# Shaping a nanobody against acireductone dioxygenase

The target is a flowering-plant acireductone dioxygenase, an enzyme of methionine salvage. Its site for this nanobody spans beta strands and neighbouring helices and loops, mixing hydrophobic and charged side chains.

Target sequence: MQENGEDQRLPHHKNPPEYVSMEELEKLGVLYWHLDPEKYENDPDLQKIREARGYSYMDLLDLCPEKVENYEQKLKNFYTEHIHADEEIRYCLEGSGYFDVRDKDDHWIRILIKAGDLIVLPAGIYHRFTLDTSNYIKVYIHTRFFMH

Starting nanobody: EVQLVESGGGVVQPGRSLRLSCAASGFTVSSYKMHWVRQAPGKGLEWIGNINYEGTPPYNPSLKSLVTISRDDSTNTLYLQMNSLRAEDTAIYYCARPKSSDPFSPPGYPDDLYWGKGTLVTVSS

Predicted complex (target, then binder):
């Protein structure tokens, strides 16, 4: 439905809505923390997660129309299904957005993240990203640089 | 087509500073998140940092106080400034460009990047 011309930034719930518990997400390998986004540059809690999981890479994505060349095309690219060989942290510092993941039955689960929400996407999970209607997110991305 | 040529390496004494350059051709450096990576003798690749579209680079936390990444869009050149060099900073230094423009596809393998040939920095008294 979204891919046939509807704005991907709209919330897309089943009718009636079905929600997935954090326990069900954990069974897929998706982990969750809530941290203080104001502390992101020097957060001991974030550093503990990075050390425990061996992350050696970080990236900052500041996604809004004013800062991103070819913004609408890049949004469409983010919404293309992706897979990675290693796990990644998605830590929302500002704004909000949707990270969609495939469940075991190949259905999309839509995860809303807001400032302070930190999720780990497991290796080998298909996923995609889009903004919500607020049209802005700042995301701190962490992973291993070249898997070992 | 895509080419990256690092320069500025050499032998330096401990405590000195050094600025490395990466001349890029076949693409515009400001259009990609450019990386600096190093490999010390007998060690694996170590990510130093990148520079995003806005020029606000995240750095490897263990190196953050020692390095600065910048670029000059008018010369299509990426820079790595290193200060207070130590013997453990001896390495081959590479600049690299992602093959993908997707910001949610960080490099998981060396083949996800175009690499320069590297420039050797030796920190020795």
């Amino acid at each position: 439905m979204q891919e046939n011309g509807e704005d991907q930034r709209l919330p897309h719930h089943k009718n009636p809505p079905e929600y997935v518990s954090m326990e069900e997400l954990e069974k897929l390998g998706v982990l969750y923390w809530h941290l203080d986004p104001e502390k992101y540059e020097n957060d001991p809690d974030l550093q503990k997660i990075r050390e425990a999981r061996g992350y050696s890479y970080m990236d900052l994505l500041d996604l809004c129309p004013e800062k991103v060349e070819n913004y609408e095309q890049k949004l469409k690219n983010f919404y293309t299904e992706h897979i990675h060989a290693d796990e990644e942290i998605r830590y929302c510092l500002e704004g909000s957005g949707y990270f969609d993941v495939r469940d075991k039955d190949d259905h999309w689960i839509r995860i809303l993240i807001k400032a302070g929400d930190l999720i780990v996407l497991p290796a080998g999970i298909y996923h995609r990203f889009t903004l919500d209607t607020s049209n802005y997110i700042k995301v701190y991305i962490h992973t291993r640089f070249f898997m070992h | 087509e895509v080419q990256l040529v690092e320069s500025g390496g050499g032998v330096v004494q401990p405590g000195r500073s050094l600025r490395l350059s990466c001349a890029a051709s076949g693409f515009t450096v400001s259009s990609y998140k450019m990386h600096w990576v190093r490999q010390a003798p007998g060690k694996g690749l170590e990510w130093i940092g990148n520079i995003n579209y806005e020029g606000t680079p995240p750095y490897n936390p263990s190196l953050k106080s020692l390095v600065t990444i910048s670029r000059d869009d008018s010369t299509n050149t990426l820079y790595l400034q290193m200060n207070s060099l130590r013997a453990e900073d001896t390495a081959i230094y590479y600049c690299a460009r992602p093959k993908s423009s997707d910001p949610f596809s960080p490099p998981g393998y060396p083949d996800d990047l175009y690499w320069g040939k590297g420039t050797l920095v030796t920190v020795s008294s």

All structures and binding effects here are computed rather than measured, and may be mistaken. Residues are numbered sequentially along each chain, without an antibody numbering scheme.

Initially, the binder's framework and CDR2 meet target Y57 and M58, while CDR1 pairs with target D59. CDR3 reaches target L61 and F78 and joins the framework around target F145 and F146. Each variant makes substitutions in the running best, beginning with this nanobody.

## D102G + P107D

What follows from removing one CDR3 aspartate and introducing another?

Result: Predicted affinity falls, and the starting design stays. Binder D102 originally hydrogen-bonds to target H82, and binder P107 rests against target Y57 and F145. The variant cannot be placed reliably, so its contacts are unknown. A charge may suit those aromatic rings poorly, though glycine could also loosen the loop.

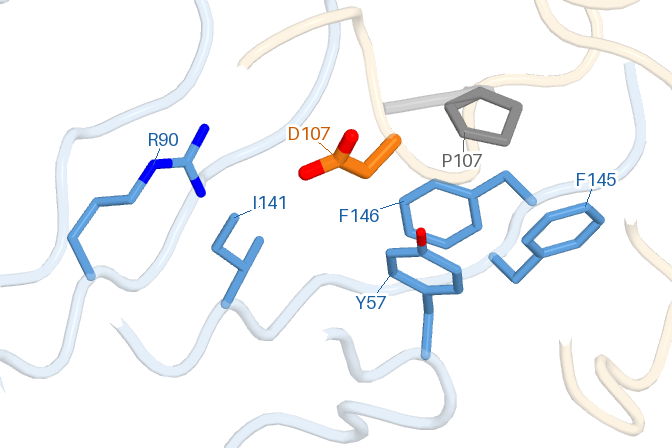
P107D is shown near target Y57 and F145, with the old side chain gray, the new one orange and target residues blue. Each close-up shows one of several predicted models, with close polar atoms joined by dashes; the discussion ignores those that don't recur across predictions.

## K33L + Y53E

How does the binder fare with leucine in CDR1 and glutamate in CDR2?

Result: The pair is predicted to diminish binding and is dropped. Binder K33 forms a salt bridge with target D59 and a hydrogen bond to the target L60 backbone, whereas binder Y53 only grazes target K74. No dependable pose emerges, but leucine's side chain can make neither of lysine's polar bonds, a plausible cost.

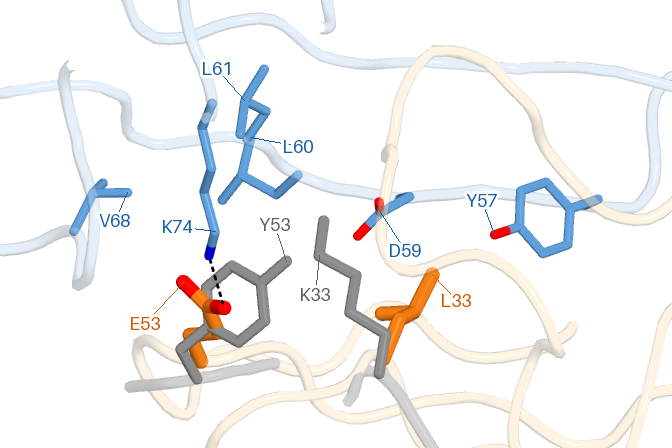
K33L and Y53E appear with target D59, L60 and K74.

## P58V + P106I

What if prolines in CDR2 and CDR3 become branched hydrophobic residues?

Result: Predicted affinity rises, making this the running best. Binder V58 keeps proline's contact with target M58 and adds target L60. Binder I106 stays against target Y57 while trading target T143 for I141. Elsewhere, binder D102 gains a salt bridge with target K74, and binder E54 no longer sits near the like-charged target D62. Better coverage of the hydrophobic strands may help, though neither substitution is tested alone.

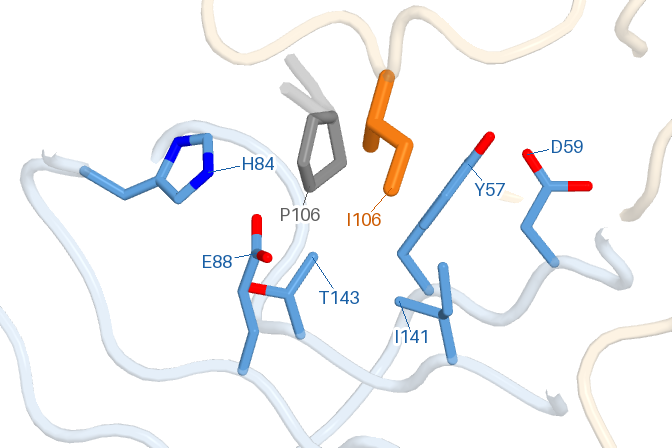
P106I is drawn among target Y57, I141 and T143.

## Y59M + L113R

What do methionine in CDR2 and arginine in CDR3 do?

Result: Predicted affinity falls sharply, so neither is kept. Binder position 59 brushes target M58 either way. At binder position 113, leucine lies against target F146, while arginine meets F145 instead. The salt bridge to target K74 disappears. That loss, along with a charge in an oily patch, may contribute.

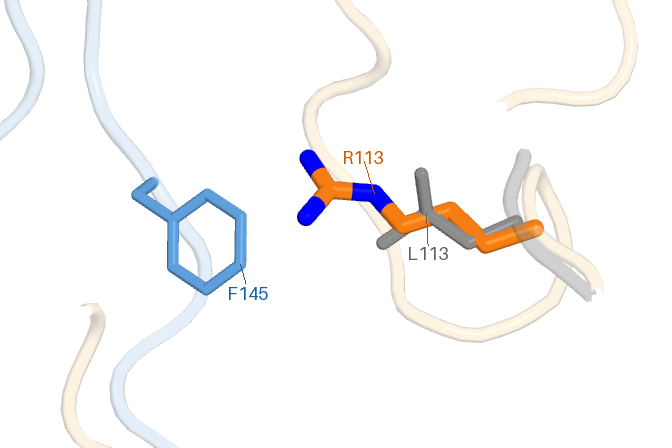
L113R is shown beside target F145, with the old binder superimposed on the new pose.

## E54G + S105I

Does it matter if CDR2 loses a glutamate while CDR3 gains an isoleucine?

Result: These substitutions are predicted to diminish binding and are set aside. Binder position 54 loses its faint contact with target K67, and position 105 has no stable partner before or after. The effect may be indirect, since binder D102 parts from target K74 and binder F104 from target V68.

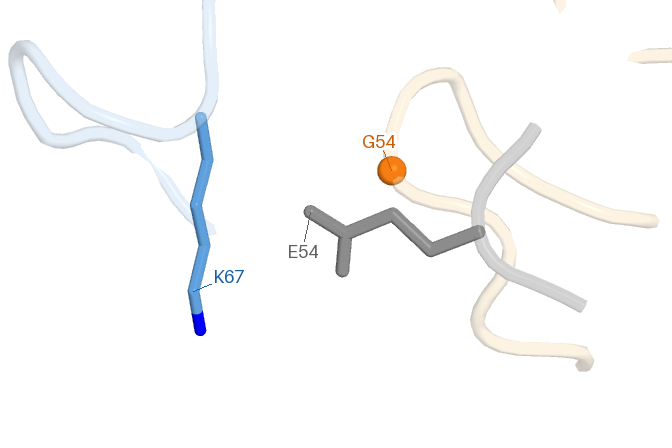
E54G appears with target K67.

## Y109V + L113I

How does CDR3 respond to two beta-branched side chains?

Result: Predicted affinity falls, leaving the running best unchanged. Binder Y109 skims target A85 and F146, and valine skims only the latter. Binder position 113 exchanges packing against target F146 for a glancing touch on F145. Looser packing could matter, as could the salt bridge to target K74, lost again.

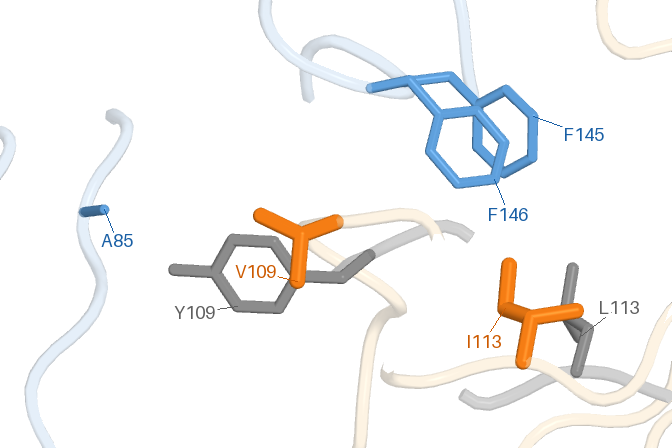
L113I and Y109V are drawn with target A85, F145 and F146.

## V58A + G108P + Y109F

What happens when CDR2 takes alanine and CDR3 takes proline and phenylalanine?

Result: The trio is predicted to diminish binding greatly and is discarded. In the running best, binder V58 covers target M58 and L60, while binder G108 and Y109 lightly touch target F146. The variant yields no trustworthy pose to compare. Alanine offers less hydrophobic surface and proline restricts the backbone, but the cause remains unresolved.

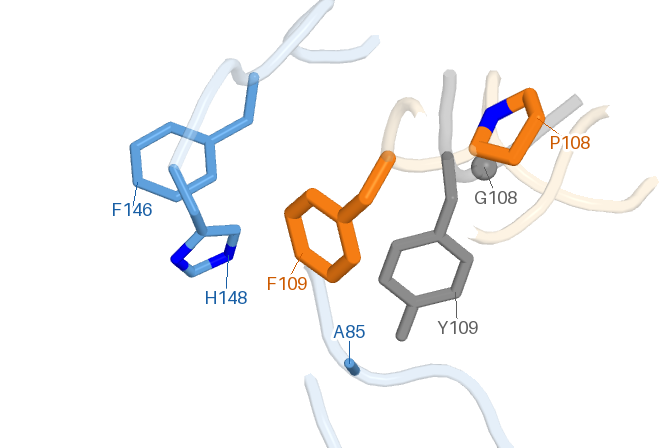
Y109F and G108P appear near target A85, F146 and H148.

## Y53T + Y109S

What comes of replacing tyrosines in CDR2 and CDR3 with small polar residues?

Result: The change is predicted to boost binding, and both substitutions carry forward. Binder position 53 gives up a marginal contact with target K67. Binder position 109 still grazes target F146 but no longer A85. Neither ring was closely engaged, and the contacts do not explain the gain.

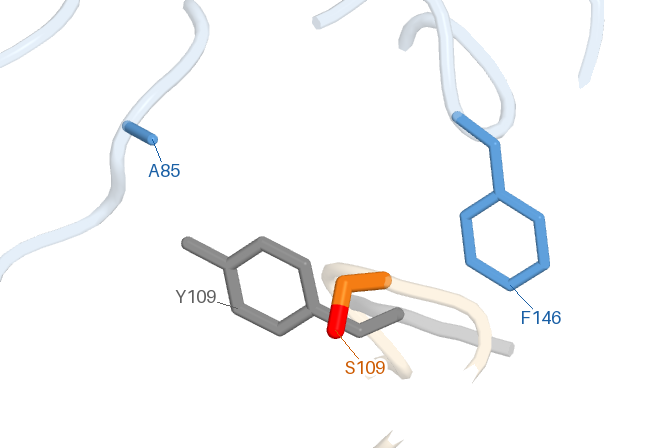
Y109S is shown with target A85 and F146.

## V58P + G108A

What if proline returns to CDR2 while a CDR3 glycine becomes alanine?

Result: Predicted affinity falls, and the pair is not retained. Where binder V58 nestles against target M58 and L60, proline only brushes M58 and D59. Binder position 108 stays at the fringe of target F146. Weaker strand packing is a likely reason, although alanine may also constrain CDR3.

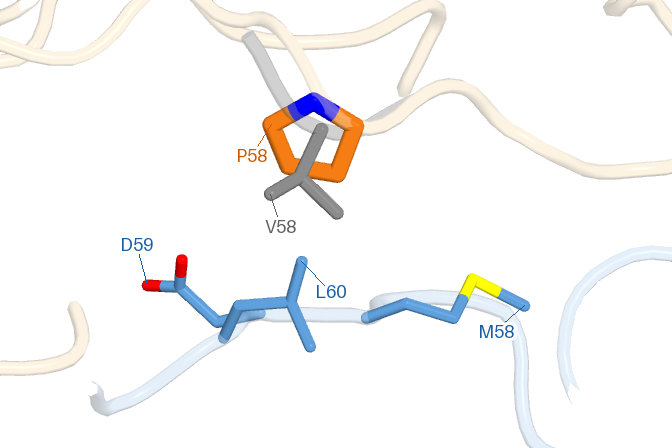
V58P is drawn beside target M58, D59 and L60.

## V29F + T56I + P98N

How does one substitution in each CDR affect the design?

Result: Predicted affinity rises, giving a new running best. None of these positions steadily touches the target, before or after. Elsewhere, binder N50 gains a hydrogen bond to the target M58 backbone, binder I106 reaches target D59, and binder P107 meets target Y57. Some framework packing against target F145 is lost. The loops may settle differently, but no single substitution can be credited.

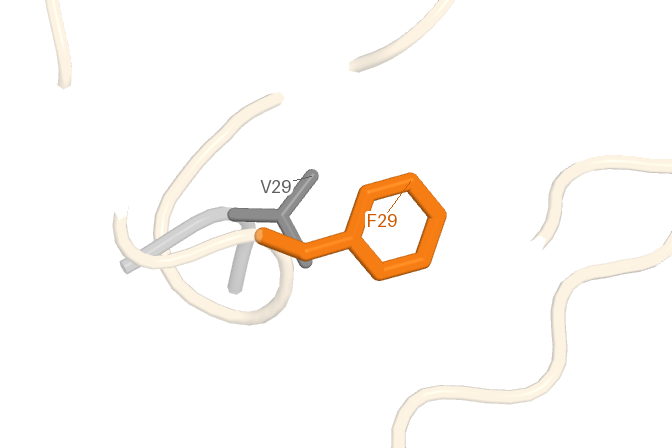
V29F is shown with no target residue close enough to draw.

## D102R + I106K

What is the effect of two positive side chains in CDR3?

Result: They are predicted to diminish binding and are dropped. Arginine forfeits binder D102's salt bridge with target K74 and finds no lasting partner. Binder K106 keeps target Y57 and hydrogen-bonds to T143, but lacks isoleucine's packing against target D59 and I141. Binder F104 also loses target L63, V68 and K74, suggesting wider disruption of the loop.

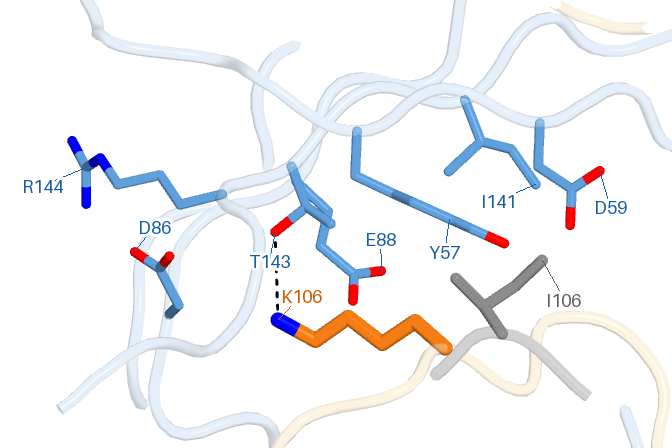
I106K appears among target Y57, D59, I141 and T143.

## P103V + P107D

What happens when two CDR3 prolines become valine and aspartate?

Result: Predicted affinity falls, so both prolines stay. Binder position 103 remains marginal near target K74, with valine also grazing target L61. Binder position 107 loses its packing against target Y57 and F145 and brings a negative charge near target E88. Repulsion and lost hydrophobic contact probably both count.

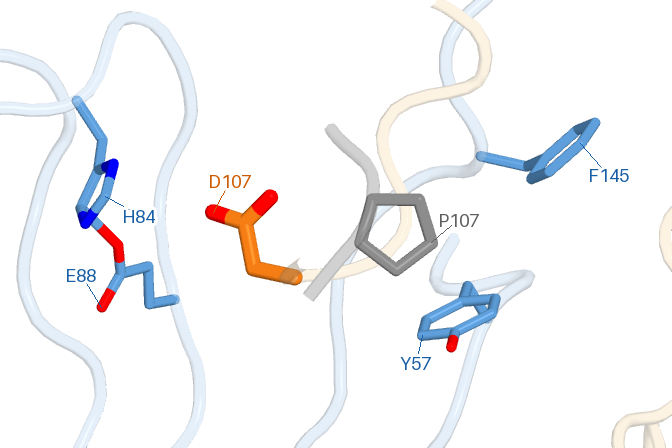
P107D is shown with target Y57, E88 and F145.

## S105I + S109I + D112L

How does a more hydrophobic CDR3 fare?

Result: The set is predicted to diminish binding and is not adopted. Binder position 105 still has no steady partner. Binder I109 trades serine's light touch on target F145 for packing against H84, and binder L112 engages target F145 where aspartate had no stable contact. However, the pose shifts, binder I106 loses target D59 and I141, and binder N50 loses its bond to target M58. These losses may outweigh the additions.

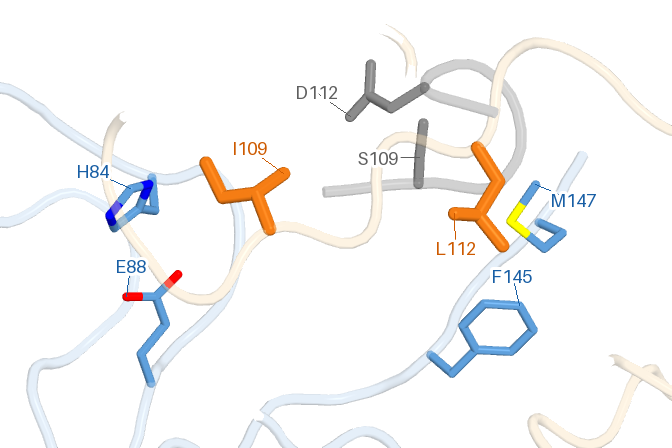
S109I and D112L appear near target H84 and F145, with the old binder superimposed on the new pose.

## V58P + G108A in a new background

How does this pair behave with V29F + T56I + P98N in place?

Result: Predicted affinity falls steeply, and the running best stands. Proline retains valine's contact with target M58 but loses L60, while binder position 108 moves its faint touch from target F145 to F146. The hydrogen bond to the target M58 backbone disappears, and binder E54 approaches the like-charged target D62. A poorer fit along this strand may be responsible.

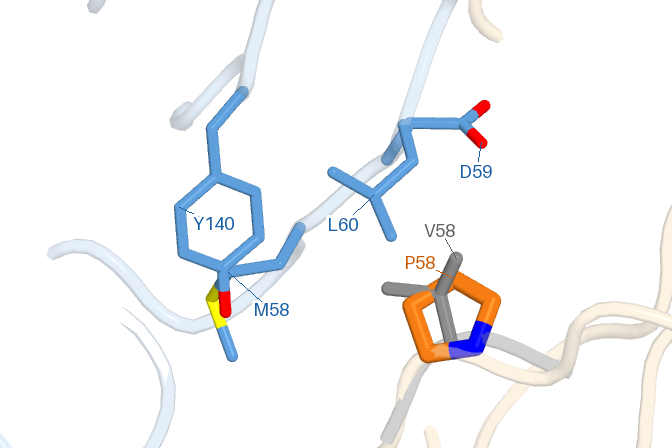
V58P is drawn with target M58, L60 and Y140.

## V58T + D102S

What do small hydroxyl-bearing residues do at these CDR2 and CDR3 positions?

Result: Together they are predicted to diminish binding severely, and neither is kept. Threonine resembles valine in shape but is more polar, and it holds target M58 without L60. Binder S102 merely skims target F78, in place of aspartate's salt bridge with target K74. Either loss could matter, despite a new hydrogen bond from binder N50 to target D59.

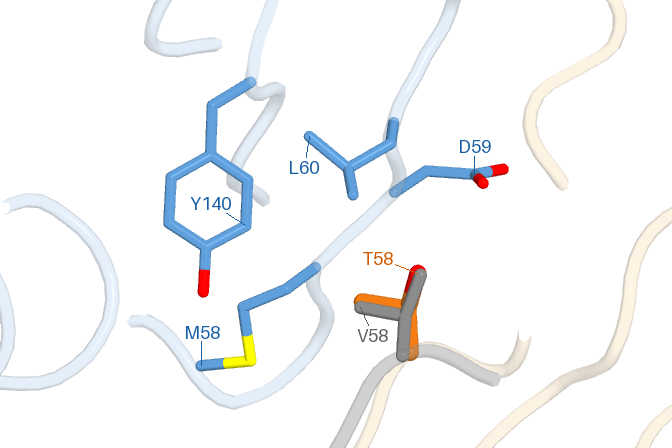
V58T appears beside target M58, D59 and L60.

## What this target wants from a binder

The overall best design carries V29F + Y53T + T56I + P58V + P98N + P106I + Y109S. Its predicted affinity is far above the starting design's, and its interface is modelled with confidence.

Final nanobody: EVQLVESGGGVVQPGRSLRLSCAASGFTFSSYKMHWVRQAPGKGLEWIGNINTEGIPVYNPSLKSLVTISRDDSTNTLYLQMNSLRAEDTAIYYCARNKSSDPFSIPGSPDDLYWGKGTLVTVSS

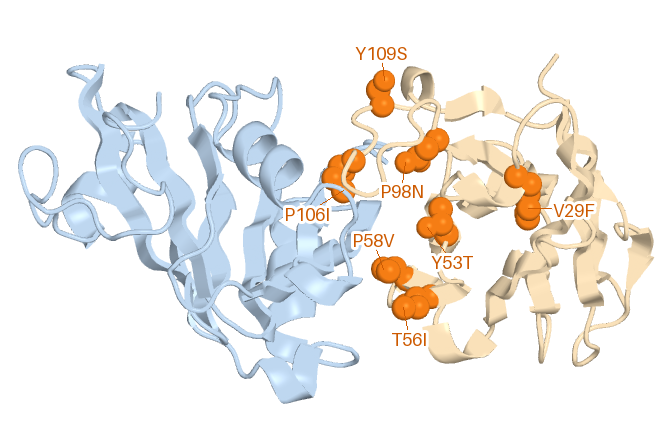
The final complex shows the target in pale blue and the binder in pale orange, with side chains that differ from the start as orange spheres.

The predictions favor branched hydrophobic side chains on the target's strands: binder V58 against target M58 and L60, and binder I106 against target Y57 and I141. They also favor nonpolar partners around target F145 and F146, supplied by binder P107, P110, L113 and framework residues including W47 and W115. The aromatic binder F104, never substituted, lies against target L61, L63, V68 and F78.

The favored polar contacts pair a positive binder K33 with target D59, a negative binder D102 with target K74, and binder N50 with target Y57 and the M58 backbone. Small polar residues are accommodated at binder positions 53 and 109.

The predictions disfavor charge at binder positions 106, 107 and 113, replacing V58 with proline, alanine or threonine, replacing G108, and adding hydrophobic bulk that displaces existing contacts. Because every variant combines substitutions, these preferences for individual positions remain inferences.